# A Minibinder Against a Shewanella Ketosteroid Isomerase Family Protein

Target sequence: MKNYGFFSILLSILFMNSYSVIADESDTDKLRQLCVDYYTAALNNDLDEVIKFYRMDKAKYPEKQWESGKKSIQKQLDKLTAKVVKYGRPELKVGDVDHNTRDKSGEKRGLINTHTVNIDLDFSQINRNSFCNFGYREASKEWVIYNAP

Starting binder sequence: MTKEEKIKKIEELIKEIEEIEEPEDALDFALNKISSILSKEQNPELKELKNDFYNAVGDFRMSDIDDEKIKLKLIKRALSKILKEMIELIKKL

Computed backbone of the complex, before any changes:
Amino acid sequence: MKNYGFFSILLSILFMNSYSVIADESDTDKLRQLCVDYYTAALNNDLDEVIKFYRMDKAKYPEKQWESGKKSIQKQLDKLTAKVVKYGRPELKVGDVDHNTRDKSGEKRGLINTHTVNIDLDFSQINRNSFCNFGYREASKEWVIYNAP
Amino acid sequence: MTKEEKIKKIEELIKEIEEIEEPEDALDFALNKISSILSKEQNPELKELKNDFYNAVGDFRMSDIDDEKIKLKLIKRALSKILKEMIELIKKL
Repeated sequence: MKNYGFFSILLSILFMNSYSVIADESDTDKLRQLCVDYYTAALNNDLDEVIKFYRMDKAKYPEKQWESGKKSIQKQLDKLTAKVVKYGRPELKVGDVDHNTRDKSGEKRGLINTHTVNIDLDFSQINRNSFCNFGYREASKEWVIYNAP
Repeated sequence: MTKEEKIKKIEELIKEIEEIEEPEDALDFALNKISSILSKEQNPELKELKNDFYNAVGDFRMSDIDDEKIKLKLIKRALSKILKEMIELIKKL
């Protein structure tokens, strides 16, 4: 599957680099790359791919809440890709990663160690200051997006 | 952007959100405006309020509140509260 191959290659590259570099830096670089991958899928209006980044935890979100979330995300994708139609495809300029030292929403979602990746969507005539909120899910040992515009 | 300009834009945002009639539109509009207004903000307390705002938006997006009018009212109240806190913090900077 294309997604499995992509994740596998990305993780292998990050781990290889971590073996030769400081491990803490590889987590930050991983989150930057995941945020770029998220907006790449979002700019294609690919809801099925975008939803995978949320890695929805059904223990915390009943099916009705999942359907509501997907509907809300689809509306966001529609608005984002309308900008692509109007201004062309933006350059993605990933920036700093902020570690959130107090994030009550992380505990509510069963996530720890929450971070915000800052990323600009640099369209030809406008710039959009956007972000990805990540948290780590210990049960599955993976980083998940819980909020991104 | 000067501190006075930030305050004015956030005050305008509070008013603009009140005119929005759809929950998802209110969330999207407010989020994009605050991301732009505070894009270069370095103050740690204001960054925390920005993160609180982001989390509130995410919570409402994942909520299953059936009544759209109730959802919209709750969104406006919660977001306006955080925006007013931002204004008060900026005044002290």

The target, a ketosteroid isomerase family protein from Shewanella, offers a site with both helical and strand surfaces. Its helices present W66, S72, Q76, K79 and R109, while its strands present D98, N129, F131 and N147. The 93-residue binder meets them with its second and third helices and adjoining loops.

All structures and binding changes described here are computational predictions, not experimental observations. Each step alters the incumbent, the best design so far, and is judged against it.

## Helices 2 and 3 across the site

The first step checks M62E in silico, and it looks like a downgrade. Binder M62, at the end of helix 3, lies against target M56, Y61, W66 and G69, whereas glutamate only grazes target Y146. A charged group probably suits this largely nonpolar patch poorly.

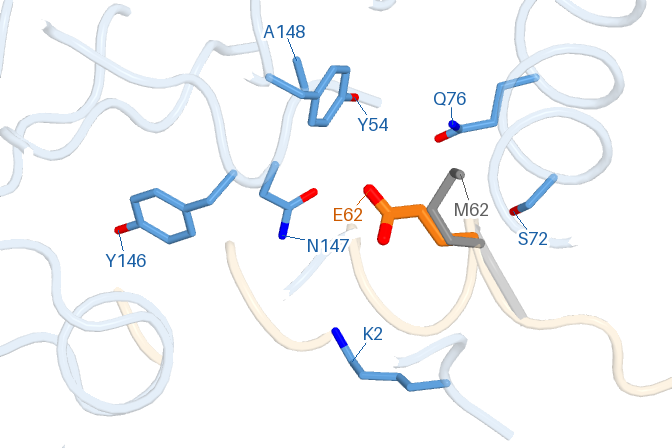
M62E near target S72, Q76 and Y146, with the old binder overlaid on the new pose; the old side chain is gray, the new one orange and target residues blue. These views use one predicted model apiece and draw its polar contacts as dashes; the text follows the consensus of the predictions, so the two can differ.

Where K47Y is made, predicted affinity slips. Binder K47, on helix 3, forms a salt bridge with target D98. Tyrosine has no positive charge and scarcely reaches the aspartate, so the lost ion pair is the likely cost.

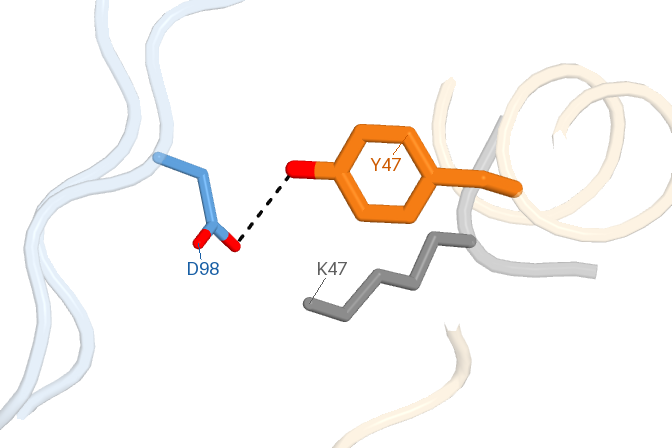
K47Y beside target D98.

Introduced into the incumbent, M62Q has little effect on modelled binding. Glutamine gives up methionine's nonpolar contacts but rests against target Q76, and its backbone hydrogen-bonds to target S72. The backbone of binder N55 also gains a bond to target N147. These polar contacts may offset the loss, and methionine stays.

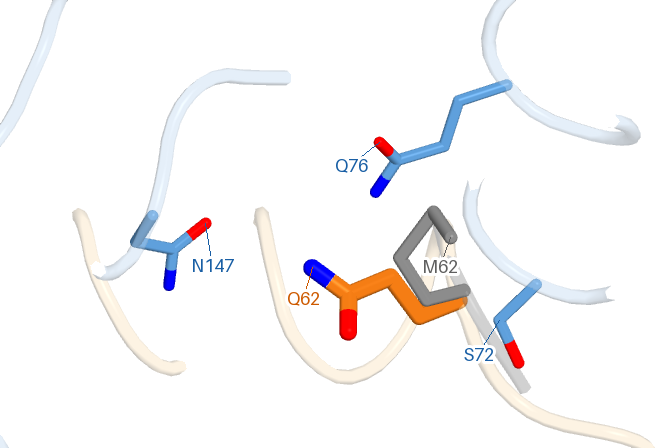
M62Q with target S72, Q76 and N147, the old binder overlaid on the new pose.

Taken alone, L31F is expected to bind less tightly than the incumbent. Binder L31, on helix 2, contacts target F131 and P149. Phenylalanine keeps F131 but leaves P149 for target N129 and S130. The larger ring seems to demand a less favorable seating, despite a new salt bridge from binder E24 to target K79.

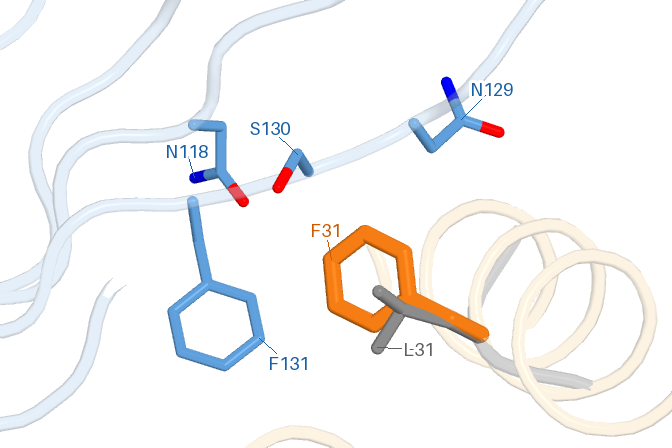
L31F with target N129, S130 and F131, the old binder overlaid on the new pose.

If we introduce S63N, the prediction is steady binding. In the loop after helix 3, binder S63 bonds through its backbone to target S68; asparagine only brushes target Q65 and S68. A new hydrogen bond from binder D28 to target Q76 may compensate. The change is not kept.

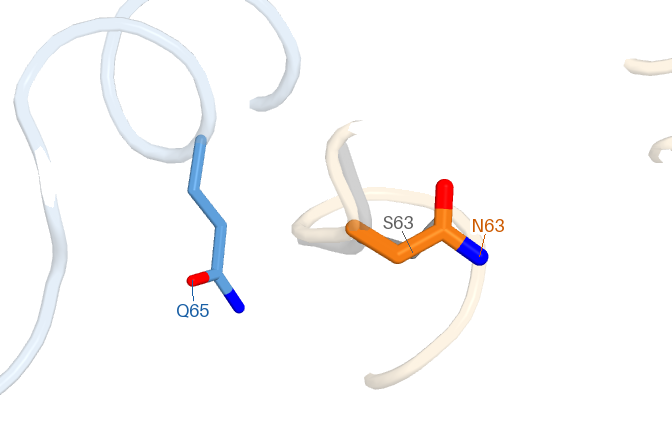
S63N beside target Q65.

Checked computationally, M62S looks like a wash. Serine abandons the nonpolar patch and hydrogen-bonds to target Q76, while binder D59 and the N55 backbone gain bonds to target N147. As with glutamine, a neutral polar residue appears to allow an alternative arrangement of similar worth.

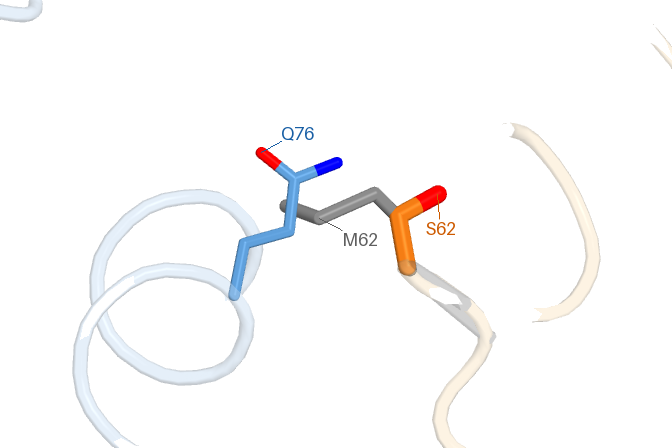
M62S beside target Q76, the old binder overlaid on the new pose.

Where N51W is made, computed affinity is preserved. Binder N51, on helix 3, touches target N100, and tryptophan extends this contact to H99. Meanwhile binder N55 trades its hydrogen bond to target D103 for a backbone bond to target R109. The added bulk brings no evident net benefit.

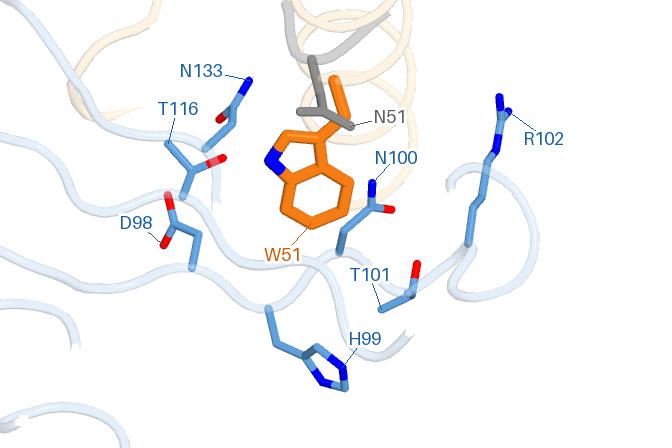
N51W among target D98, H99, N100 and T116.

R61K leaves predicted binding essentially unchanged. Binder R61, on helix 3, lies along target S72 and Q76 and hydrogen-bonds to the latter. Lysine merely rests against Q76, suggesting that arginine's additional contacts contribute little here. The starting design remains the incumbent.

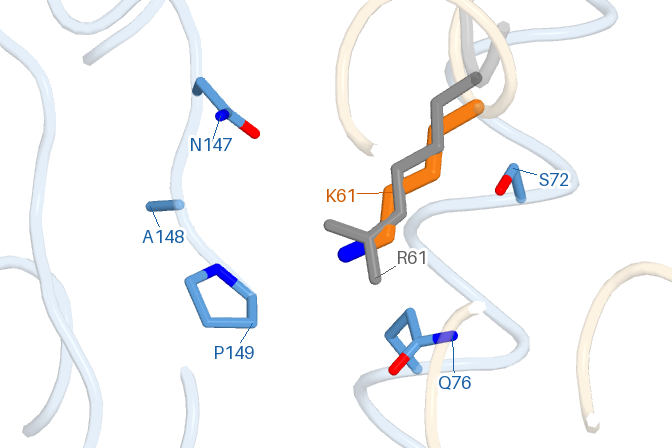
R61K near target S72, Q76 and N147.

## Around target D98 and N147

Taken as a pair, K50R/N55G is predicted to bind more tightly than the incumbent. On helix 3, binder K50 has no stable partner, but arginine forms a salt bridge with target D98. Glycine surrenders N55's hydrogen bond to target D103 and only skims target S105 and N147. Binder K40 also gains a salt bridge with target D120. Better charge pairing is a plausible explanation, although neither change is tested alone. Both are carried forward.

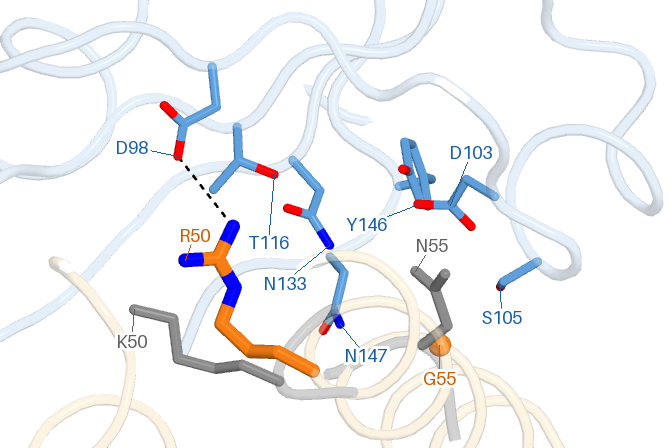
K50R/N55G with target D98, D103, S105 and N147.

If we introduce L31Q, the prediction is much tighter binding. Glutamine preserves leucine's contacts with target F131 and P149 and adds a hydrogen bond to target N147. Unlike phenylalanine, it seems to fit the existing space while placing an amide beside a polar partner. Among other adjustments, binder D28 bonds to target Q76, binder R61 moves its hydrogen bond from Q76 to target S72, and binder E48 loses a salt bridge with target R102. L31Q joins the incumbent.

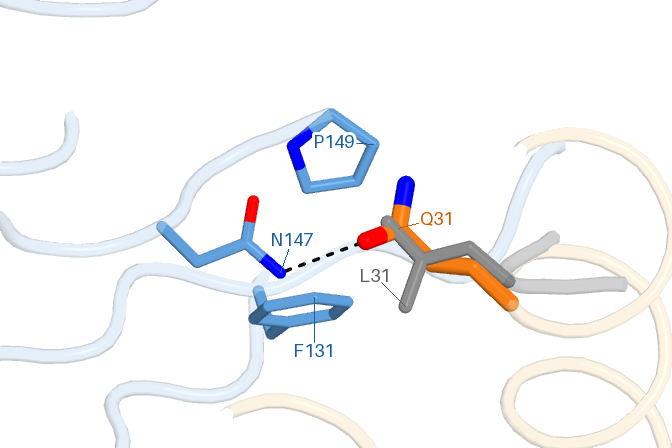
L31Q with target F131, N147 and P149.

## Helix 3 and the following loop

Checked in silico, E48Q/D64E looks like a downgrade. On helix 3, binder Q48 retains glutamate's hydrogen bonds to target T101 and the R102 backbone. In the loop, binder E64 touches target Q65 just as aspartate does. Target Q76 exchanges binder D28 for R61 as its hydrogen-bond partner. These similar contacts do not clearly explain the decline or assign it to either change.

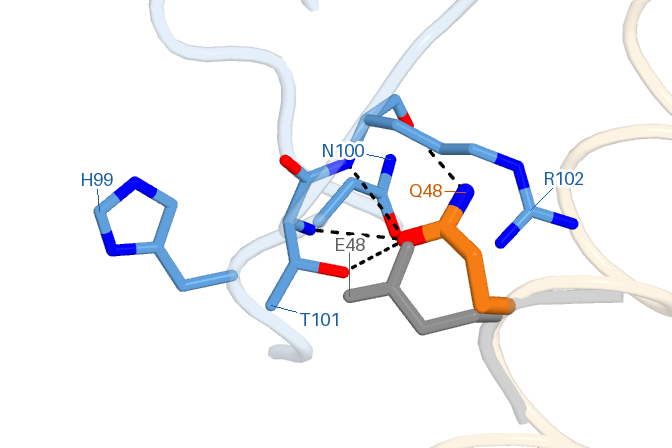
E48Q beside target N100, T101 and R102.

Where G58L is made, modelled affinity falls. Binder G58, on helix 3, hardly meets target R109, Y146 and N147, while leucine presses against them. However, the hydrogen bonds from binder Q31 to target N147 and from binder D28 to target Q76 disappear. Filling an apparent gap probably crowds the neighboring polar contacts.

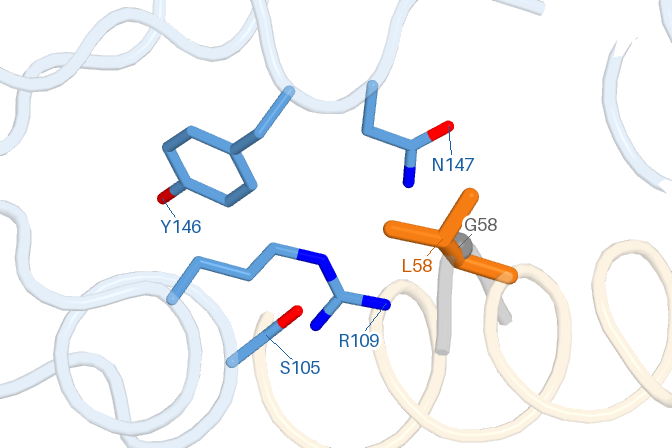
G58L among target S105, R109, Y146 and N147.

Introduced into the present incumbent, M62E impairs predicted binding. This time glutamate contacts target Y61 and forms a salt bridge with target R109, but methionine's contacts with target M56, W66 and G69 are lost, along with its backbone bond to target Q65. Even with a charged partner, a carboxylate appears a poor exchange here.

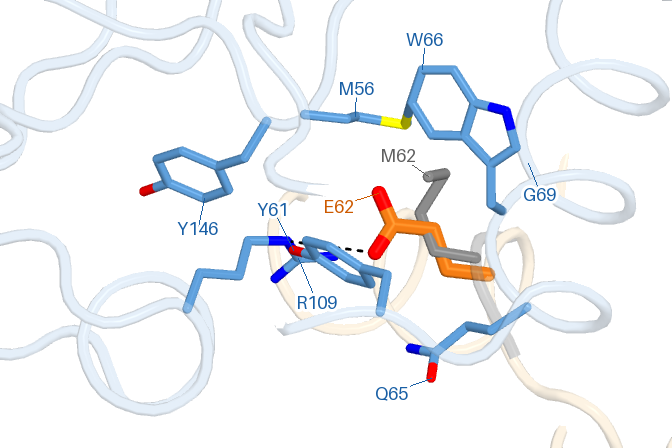
M62E among target M56, Y61, W66 and R109.

Taken alone, L49I is expected to bind about as tightly as the incumbent. Binder L49, on helix 3, makes only glancing contact with target R102, and isoleucine has no persistent partner. The position seems peripheral to recognition, and leucine stays.

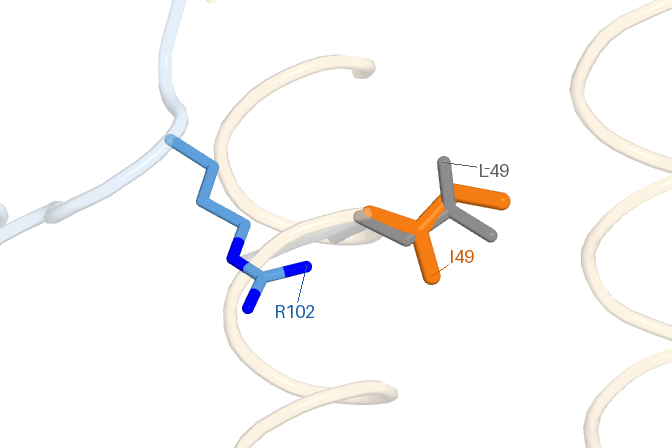
L49I near target R102.

If we introduce M62V, the model gives looser binding. Valine only brushes target M56, Q65, G69 and R109, losing methionine's contact with target W66 and the backbone bond to Q65. It is probably too short to cover the patch, and it makes none of the substitute hydrogen bonds seen with glutamine or serine.

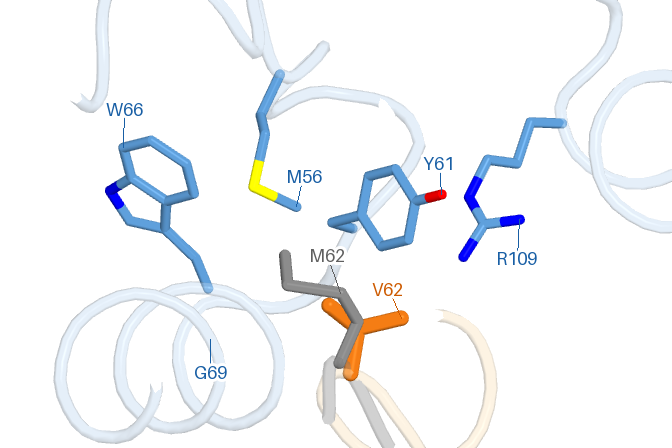
M62V among target M56, Y61, W66 and G69.

## The strand surface around target F131

Assessed computationally, D28Q/Q31Y looks like a severe downgrade. On helix 2, binder Q28 still touches target Q76 and K79 but lacks aspartate's hydrogen bond and salt bridge to them. Binder Y31 keeps the bond to target N147 and spreads across target F131, A148 and P149. Farther away, binder E48 loses its bonds to target T101, though it regains a salt bridge with target R102. Lost charge, added bulk or both could be responsible.

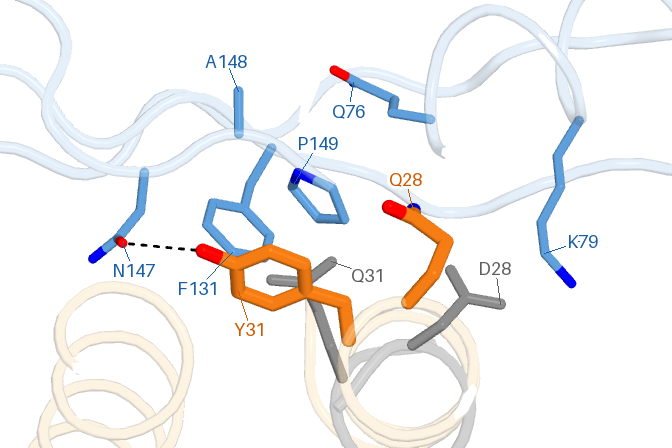
D28Q/Q31Y with target Q76, K79, F131, N147 and P149.

Where S35A is made, predicted affinity climbs. Binder S35, on helix 2, hydrogen-bonds to the backbone of target N129; alanine stays against that residue without the bond. Binder N51 also gains a hydrogen bond to target D98. Alanine favors helices and has no hydroxyl to strip of water, which may outweigh the lost bond, though the contacts do not settle the cause. The change is kept.

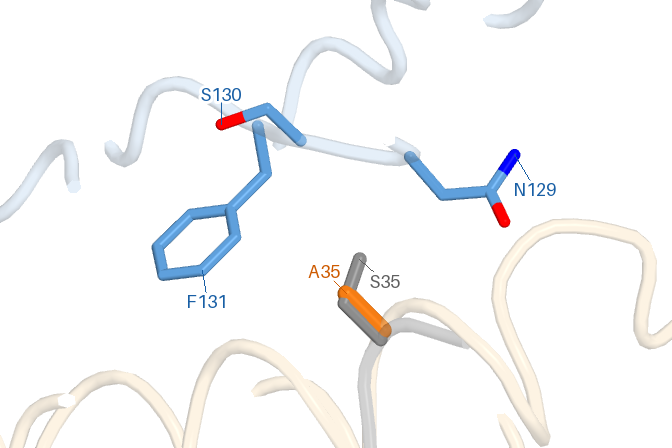
S35A beside target N129, S130 and F131.

Introduced into this incumbent, Y54W greatly impairs computed binding. Binder Y54, on helix 3, lies against target T116 and F131. Tryptophan retains F131 and the backbone bond to target N147 but loses T116, while binder A35 and S39 part from target N129. The larger ring apparently disturbs how the neighboring helix sits on the strands.

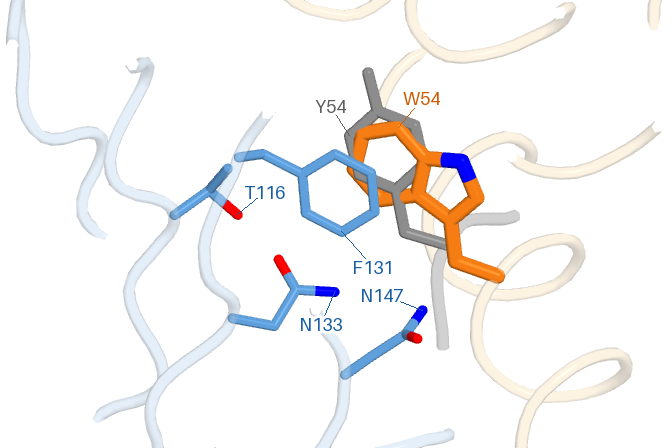
Binder Y54W with target T116, F131, N133 and N147.

## The interface as a whole

The best design carries L31Q/S35A/K50R/N55G and is predicted to bind far better than the starting binder, with a confidently modelled interface.

Final binder sequence: MTKEEKIKKIEELIKEIEEIEEPEDALDFAQNKIASILSKEQNPELKELRNDFYGAVGDFRMSDIDDEKIKLKLIKRALSKILKEMIELIKKL

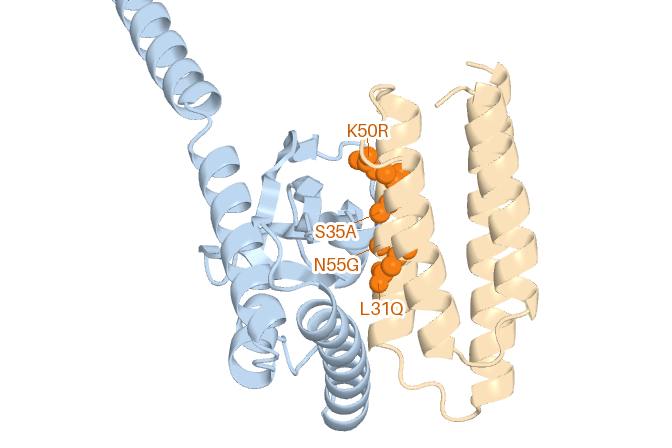
The final complex, with the target pale blue, the binder pale orange and side chains that differ from the start as orange spheres.

Around target F131, the predictions favor closely fitted side chains: glutamine at binder position 31 to combine packing with a bond to target N147, tyrosine at 54 to span target T116 and F131, and alanine at 35 against target N129. Around these they favor complementary charges, with binder K47 and R50 facing target D98 and binder D28 facing target K79. The support for R50, G55 and D28 comes only from paired changes.

At binder position 62, methionine suits the target's nonpolar patch; glutamine and serine are tolerated in the starting design, while glutamate and valine are disfavored. The predictions also argue against tyrosine at binder position 47 and against the added bulk of phenylalanine at 31, tryptophan at 54 or leucine at 58. On this surface, they favor side chains that fit the available space and leave the surrounding polar partners within reach.